Researcher: The target is a bacterial BrnT family toxin: MELIEFEWDDHKASMNRQKHGISFAEAVTIWKDDSALEIADPDHSDDEDRWIRLGMTDQFKTLVVVFVEKSPGIRVRVISARKATSKENEQYFARRL

The starting binder is an antibody Fv: VH: EVKLVESGGDLVKPGGSLKLSCAASGFTFSFYAMSWVRQTPDKRLEWVATIRKSGNRKYYPDSVKGRFTISRDNAKNTLYLQMSSLKSEDTAMYYCARLFVNEENDKAYWGQGTTVTVSS VL: DIELTQSPSSLTVTAGEKVTMSCKSSQSLYLSSSNKNYLTWYQQKPGQPPKLLIYWGSNRASGVPDRFTGSGSGRDFTLTISSVQAEDLAVYYCQNLFDTLITFGAGTKLELK

Where does it sit?

Modeller: Across strands carrying E38, I39, W51 and E69, an acidic loop from D41 to D49, and a helical stretch with E88, Q91 and R95. Target residues have no prefix, while H: and L: mark the binder's heavy and light chains, each numbered sequentially. All structures and binding effects here are computed estimates that experiments would have to confirm. Each trial is compared with the baseline, the best design up to that point.

Researcher: How is binding affected by H:F31K, in CDR-H1?

Modeller: It isn't, really, in the prediction, so the baseline stays. The phenylalanine skims D46, E48 and D49, and the lysine skims D46 and D47 without forming a salt bridge. Elsewhere, gains such as L:K36 pairing with D43 may offset losses such as the hydrogen bond from H:E104 to H44.

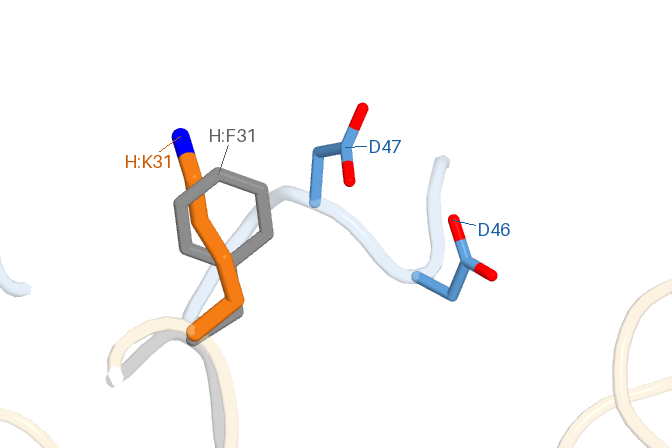
H:F31K near D46 and D47, with the old side chain gray, the new one orange and target residues blue. In every panel, a dashed line is a polar contact in that particular model; the text follows the consensus of the predictions, so the two can differ.

Researcher: Following H:K53S+H:N56D, in CDR-H2, how does the binder compare with the baseline?

Modeller: It is predicted to bind far worse, with no reliable placement on the target. In the baseline, H:K53 forms a salt bridge with D47, lies against D49 and hydrogen-bonds to the E69 backbone, while H:N56 rests on I74. Removing a positive charge and adding a negative one probably suits this acidic surface poorly, though the two effects can't be separated.

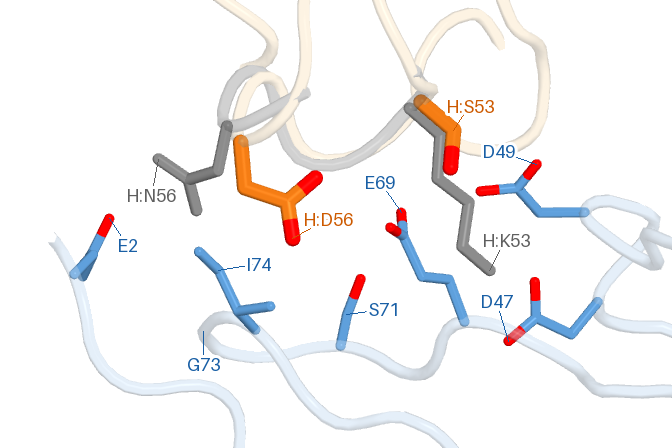
H:K53S+H:N56D laid onto the baseline pose, near D47, D49, E69 and I74.

Researcher: Say we put H:F100D into CDR-H3. Gain, loss, or no real change?

Modeller: A large predicted loss. The phenylalanine ring covers A40, whereas the aspartate variant finds no dependable pose. A short, charged side chain is likely a poor substitute at this nonpolar spot, especially with so many acids around.

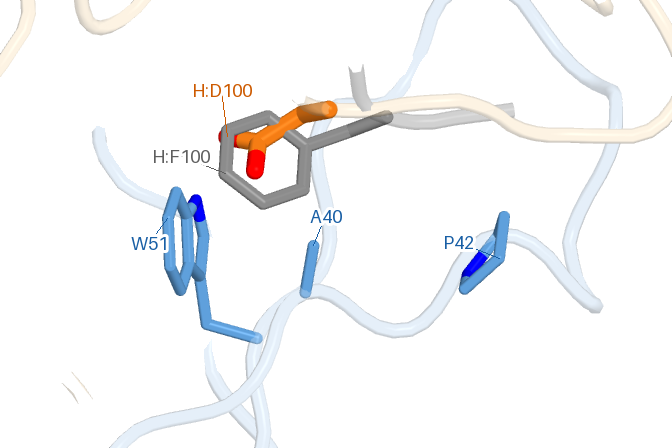
H:F100D beside A40, P42 and W51.

Researcher: Is it correct that H:R52T, in CDR-H2, outperforms the baseline?

Modeller: Incorrect; it is expected to underperform badly, and the complex can't be modelled with confidence. The arginine forms salt bridges with E38 and E69 and lies against W51 and F67. Threonine has neither the reach nor the charge to serve those glutamates, which plausibly explains the drop.

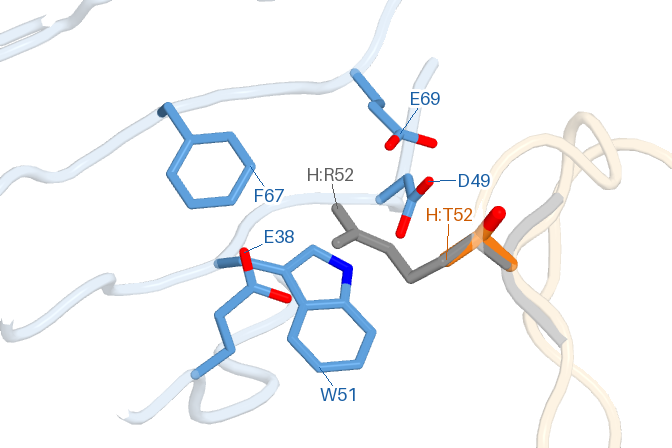
H:R52T laid onto the baseline pose, near E38, W51, F67 and E69.

Researcher: Does L:F98Y, in CDR-L3, give the target a stronger partner?

Modeller: No, a far weaker one by prediction, without a trustworthy pose. The phenylalanine nestles against I39 and Q91. Tyrosine adds only a hydroxyl, so my inference is that the spot is too snug for it, or buries it without a hydrogen-bonding partner.

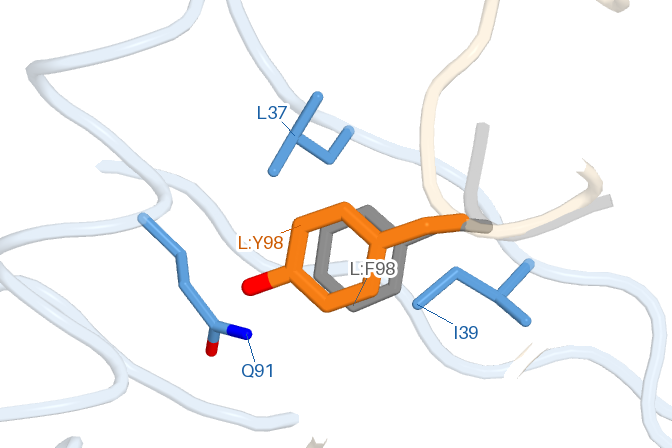
L:F98Y laid onto the baseline pose, near L37, I39 and Q91.

Researcher: In what direction, if any, would H:R52K+L:Y38L move binding?

Modeller: Upward, the prediction says, and this becomes the baseline. Lysine keeps the salt bridges to E38 and E69 and the contact with W51, though not F67. In CDR-L1, the tyrosine rested on I39, while leucine only grazes I39 and P42.

The surroundings adjust too. H:N102 trades hydrogen bonds to the P42 and D43 backbone for one to D46, L:Q27 bonds to the Q91 backbone, and H:R57 loses its pairing with E38. Neither replacement can take the credit alone, but lysine appears able to do arginine's main job.

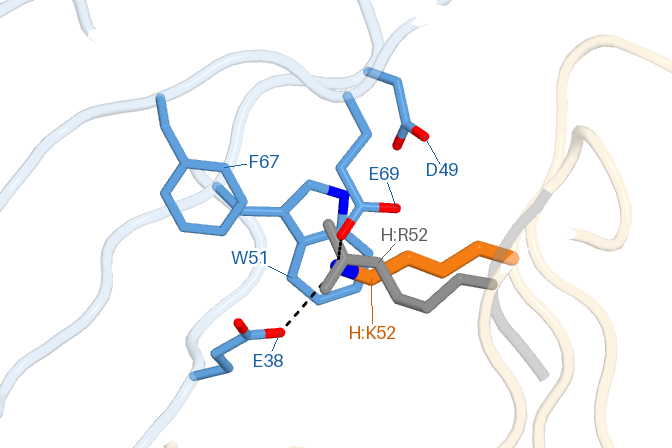
H:R52K among E38, W51, F67 and E69.

Researcher: How is binding affected by L:L101P, in CDR-L3?

Modeller: Negatively, as modelled. The leucine only brushes R95, the proline makes no consistent contact, and the binder sits differently. So small a lost contact hardly explains that. Proline restricts the backbone and may distort the loop that presents L:F98, L:D99 and L:T100.

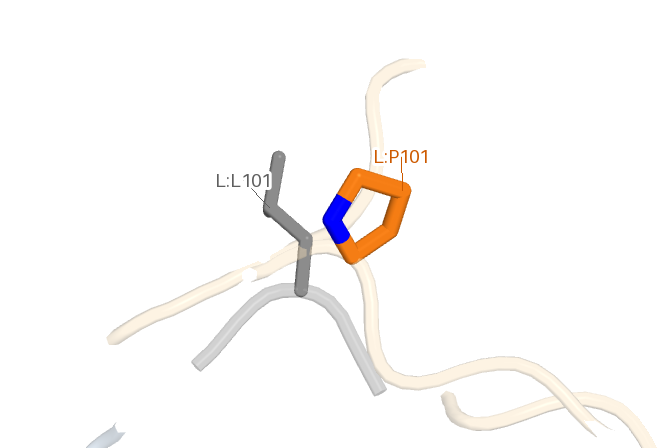
L:L101P, with the old binder laid onto the new pose and no target residue close enough to draw.

Researcher: Following L:L31A, in CDR-L1, how does the binder compare?

Modeller: Predicted binding is much worse, and no convincing pose emerges. The leucine fits against I39, P42 and I52, a hydrophobic patch. Alanine is presumably too small to cover it, giving up close packing and the benefit of excluding water.

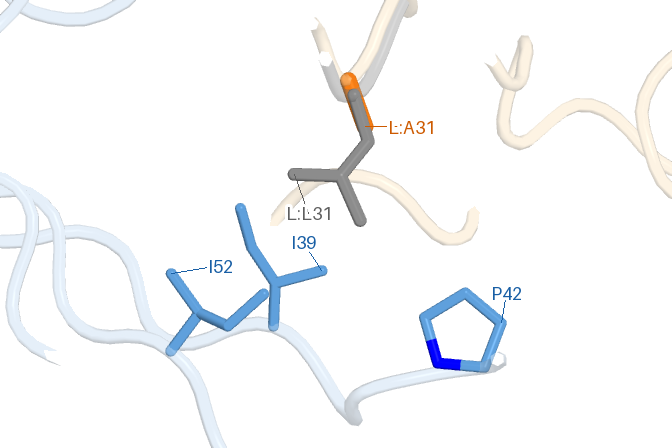
L:L31A laid onto the baseline pose, near I39, P42 and I52.

Researcher: Say we make H:S54D+H:N56S in CDR-H2. Gain, loss, or no real change?

Modeller: A large computed loss, with the placement left uncertain. In the baseline, H:S54 just reaches S71, while H:N56 hydrogen-bonds to the G73 backbone and leans on I74. Aspartate may be repelled by nearby E69, and serine may be too short to replace asparagine. Either or both could be responsible.

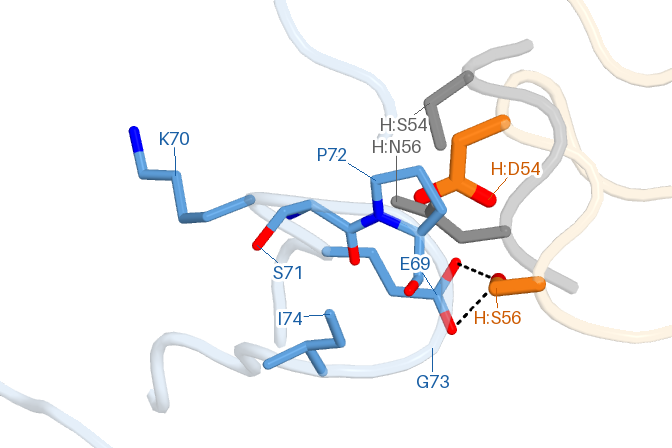
H:S54D+H:N56S beside E69, S71, G73 and I74.

Researcher: Is it correct that L:S34K, in CDR-L1, outperforms the baseline?

Modeller: Incorrect; predicted performance is on par, so it isn't kept. Serine touches P42. Lysine does too, and adds salt bridges with D41 and D43 and contact with I52. H:R57 also regains E38. However, the lysine sits close to the like charge of target R50, and H:N102 comes off P42. These effects may cancel, so extra salt bridges need not mean a better design.

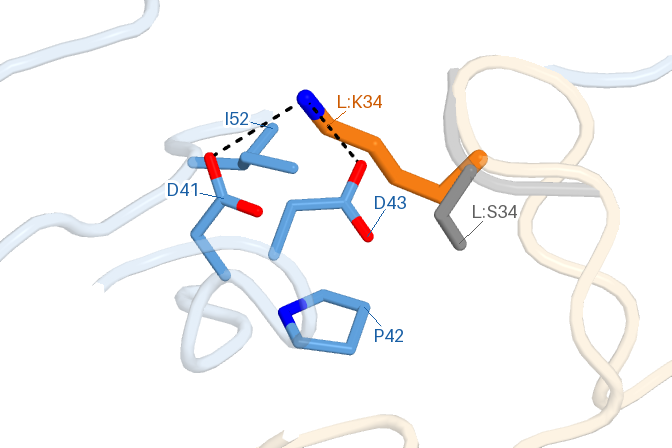
L:S34K among D41, P42, D43 and I52.

Researcher: Does H:F31K, made on the present baseline, give the target a stronger partner?

Modeller: Yes, a stronger one by prediction, and it is carried forward. Here the phenylalanine lies against D46, and the lysine forms a salt bridge with D47, which it didn't do in the starting design. H:R52K+L:Y38L may have shifted the fit enough to let the charges meet. A replacement's value can depend on the rest of the binder.

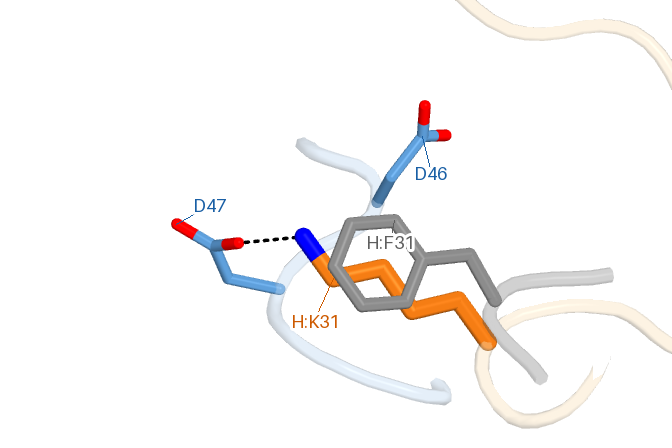
H:F31K on the updated baseline, near D46 and D47.

Researcher: In what direction, if any, would H:K52H move binding?

Modeller: Sharply downward in the model, which can't settle on a pose. Lysine bridges E38 and E69 and lies along W51. Histidine is shorter and mostly uncharged at neutral pH. Together with the threonine result, this suggests the position needs a long, positive side chain.

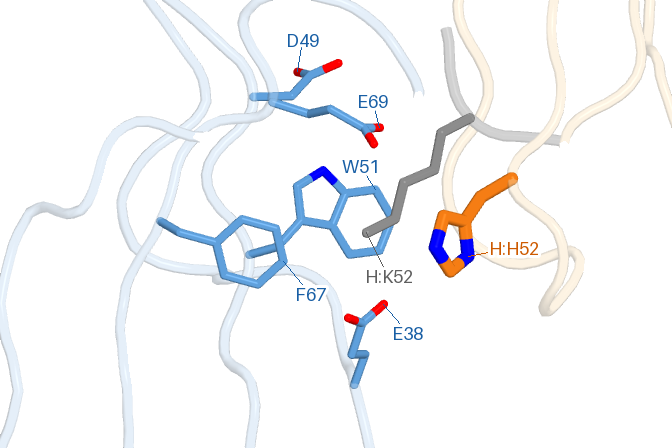
H:K52H laid among E38, W51, F67 and E69.

Researcher: How is binding affected by L:S32R, in CDR-L1?

Modeller: Very negatively, in the prediction, with no credible pose. Serine hydrogen-bonds to E88 in the helix. Arginine could in principle pair with that glutamate, but it is probably too bulky for a gap that serine spans. An opposite charge still has to fit.

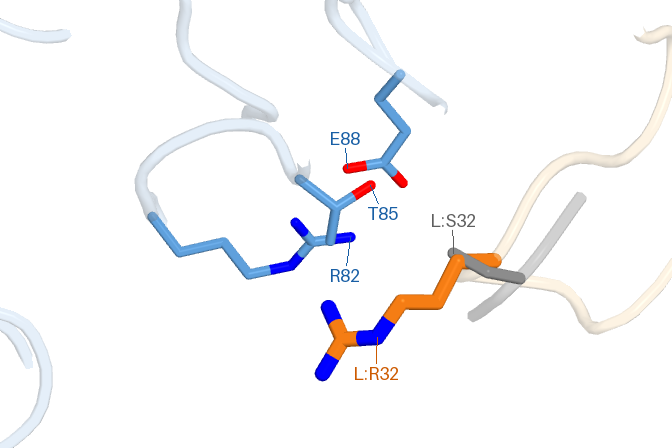
L:S32R near R82, T85 and E88.

Researcher: Following L:T100V, in CDR-L3, how does the binder compare?

Modeller: It is predicted to bind better and becomes the baseline. Both residues make a backbone-to-backbone hydrogen bond with E38 and sit against E38 and W51, so the contacts alone don't explain the gain. Valine has threonine's shape with a methyl in place of the hydroxyl, which may be easier to bury beside tryptophan.

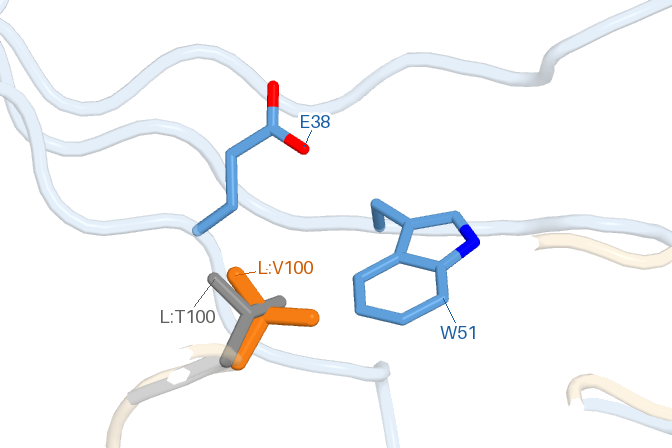
L:T100V against E38 and W51.

Researcher: Say we put H:E103Y into CDR-H3. Gain, loss, or no real change?

Modeller: No real change is predicted, and the glutamate stays. Tyrosine removes the like charge next to D43, while keeping contact with that residue and the backbone hydrogen bond to P42. The position may contribute mainly through its backbone, with the repulsion costing little.

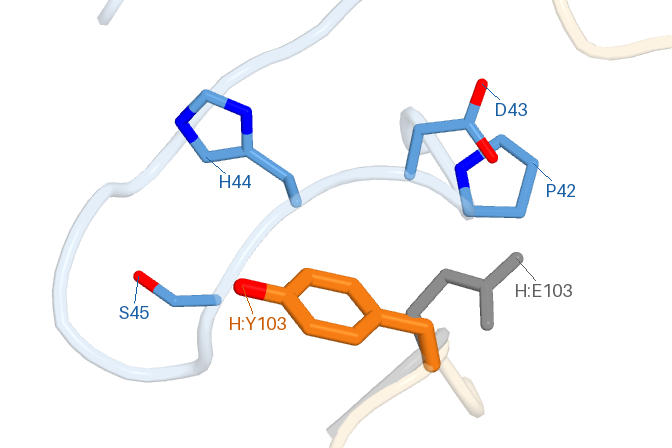
H:E103Y beside P42, D43, H44 and S45.

Researcher: Which design is best overall?

Modeller: The one carrying H:F31K+H:R52K+L:Y38L+L:T100V. It has a confidently modelled interface and is predicted to bind far better than the start: VH: EVKLVESGGDLVKPGGSLKLSCAASGFTFSKYAMSWVRQTPDKRLEWVATIKKSGNRKYYPDSVKGRFTISRDNAKNTLYLQMSSLKSEDTAMYYCARLFVNEENDKAYWGQGTTVTVSS VL: DIELTQSPSSLTVTAGEKVTMSCKSSQSLYLSSSNKNLLTWYQQKPGQPPKLLIYWGSNRASGVPDRFTGSGSGRDFTLTISSVQAEDLAVYYCQNLFDVLITFGAGTKLELK

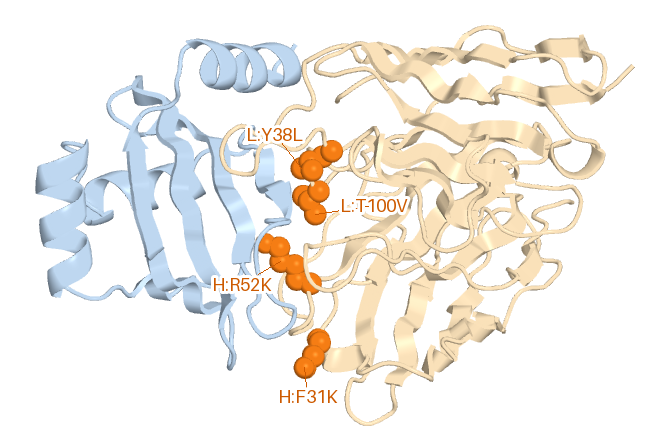
The final complex, with the target pale blue, the binder pale orange and side chains that differ from the start as orange spheres.

Researcher: What does this target want from a binder?

Modeller: The predictions favor positive charges placed where they can reach its acids: lysine or arginine at H:52 for E38 and E69, and lysine at H:31 when it can meet D47. They also favor keeping H:K53 and H:N56, although those were only replaced in combinations.

Beside these charges, they favor well-fitted hydrophobic side chains: H:F100 on A40 and W51, L:L31 on I39, P42 and I52, L:F98 on L37, I39 and Q91, and L:V100 by W51, with its backbone bonded to E38. A small hydrogen-bonding residue at L:32 suits E88.

They argue against a short or neutral residue at H:52, an acid at H:100, shrinking L:31, a hydroxyl on the L:98 ring, arginine at L:32 and proline at L:101, and probably against new acids in CDR-H2. Charge changes at L:34 and H:103 bring no predicted benefit, so matching charges seems to help only where the geometry cooperates.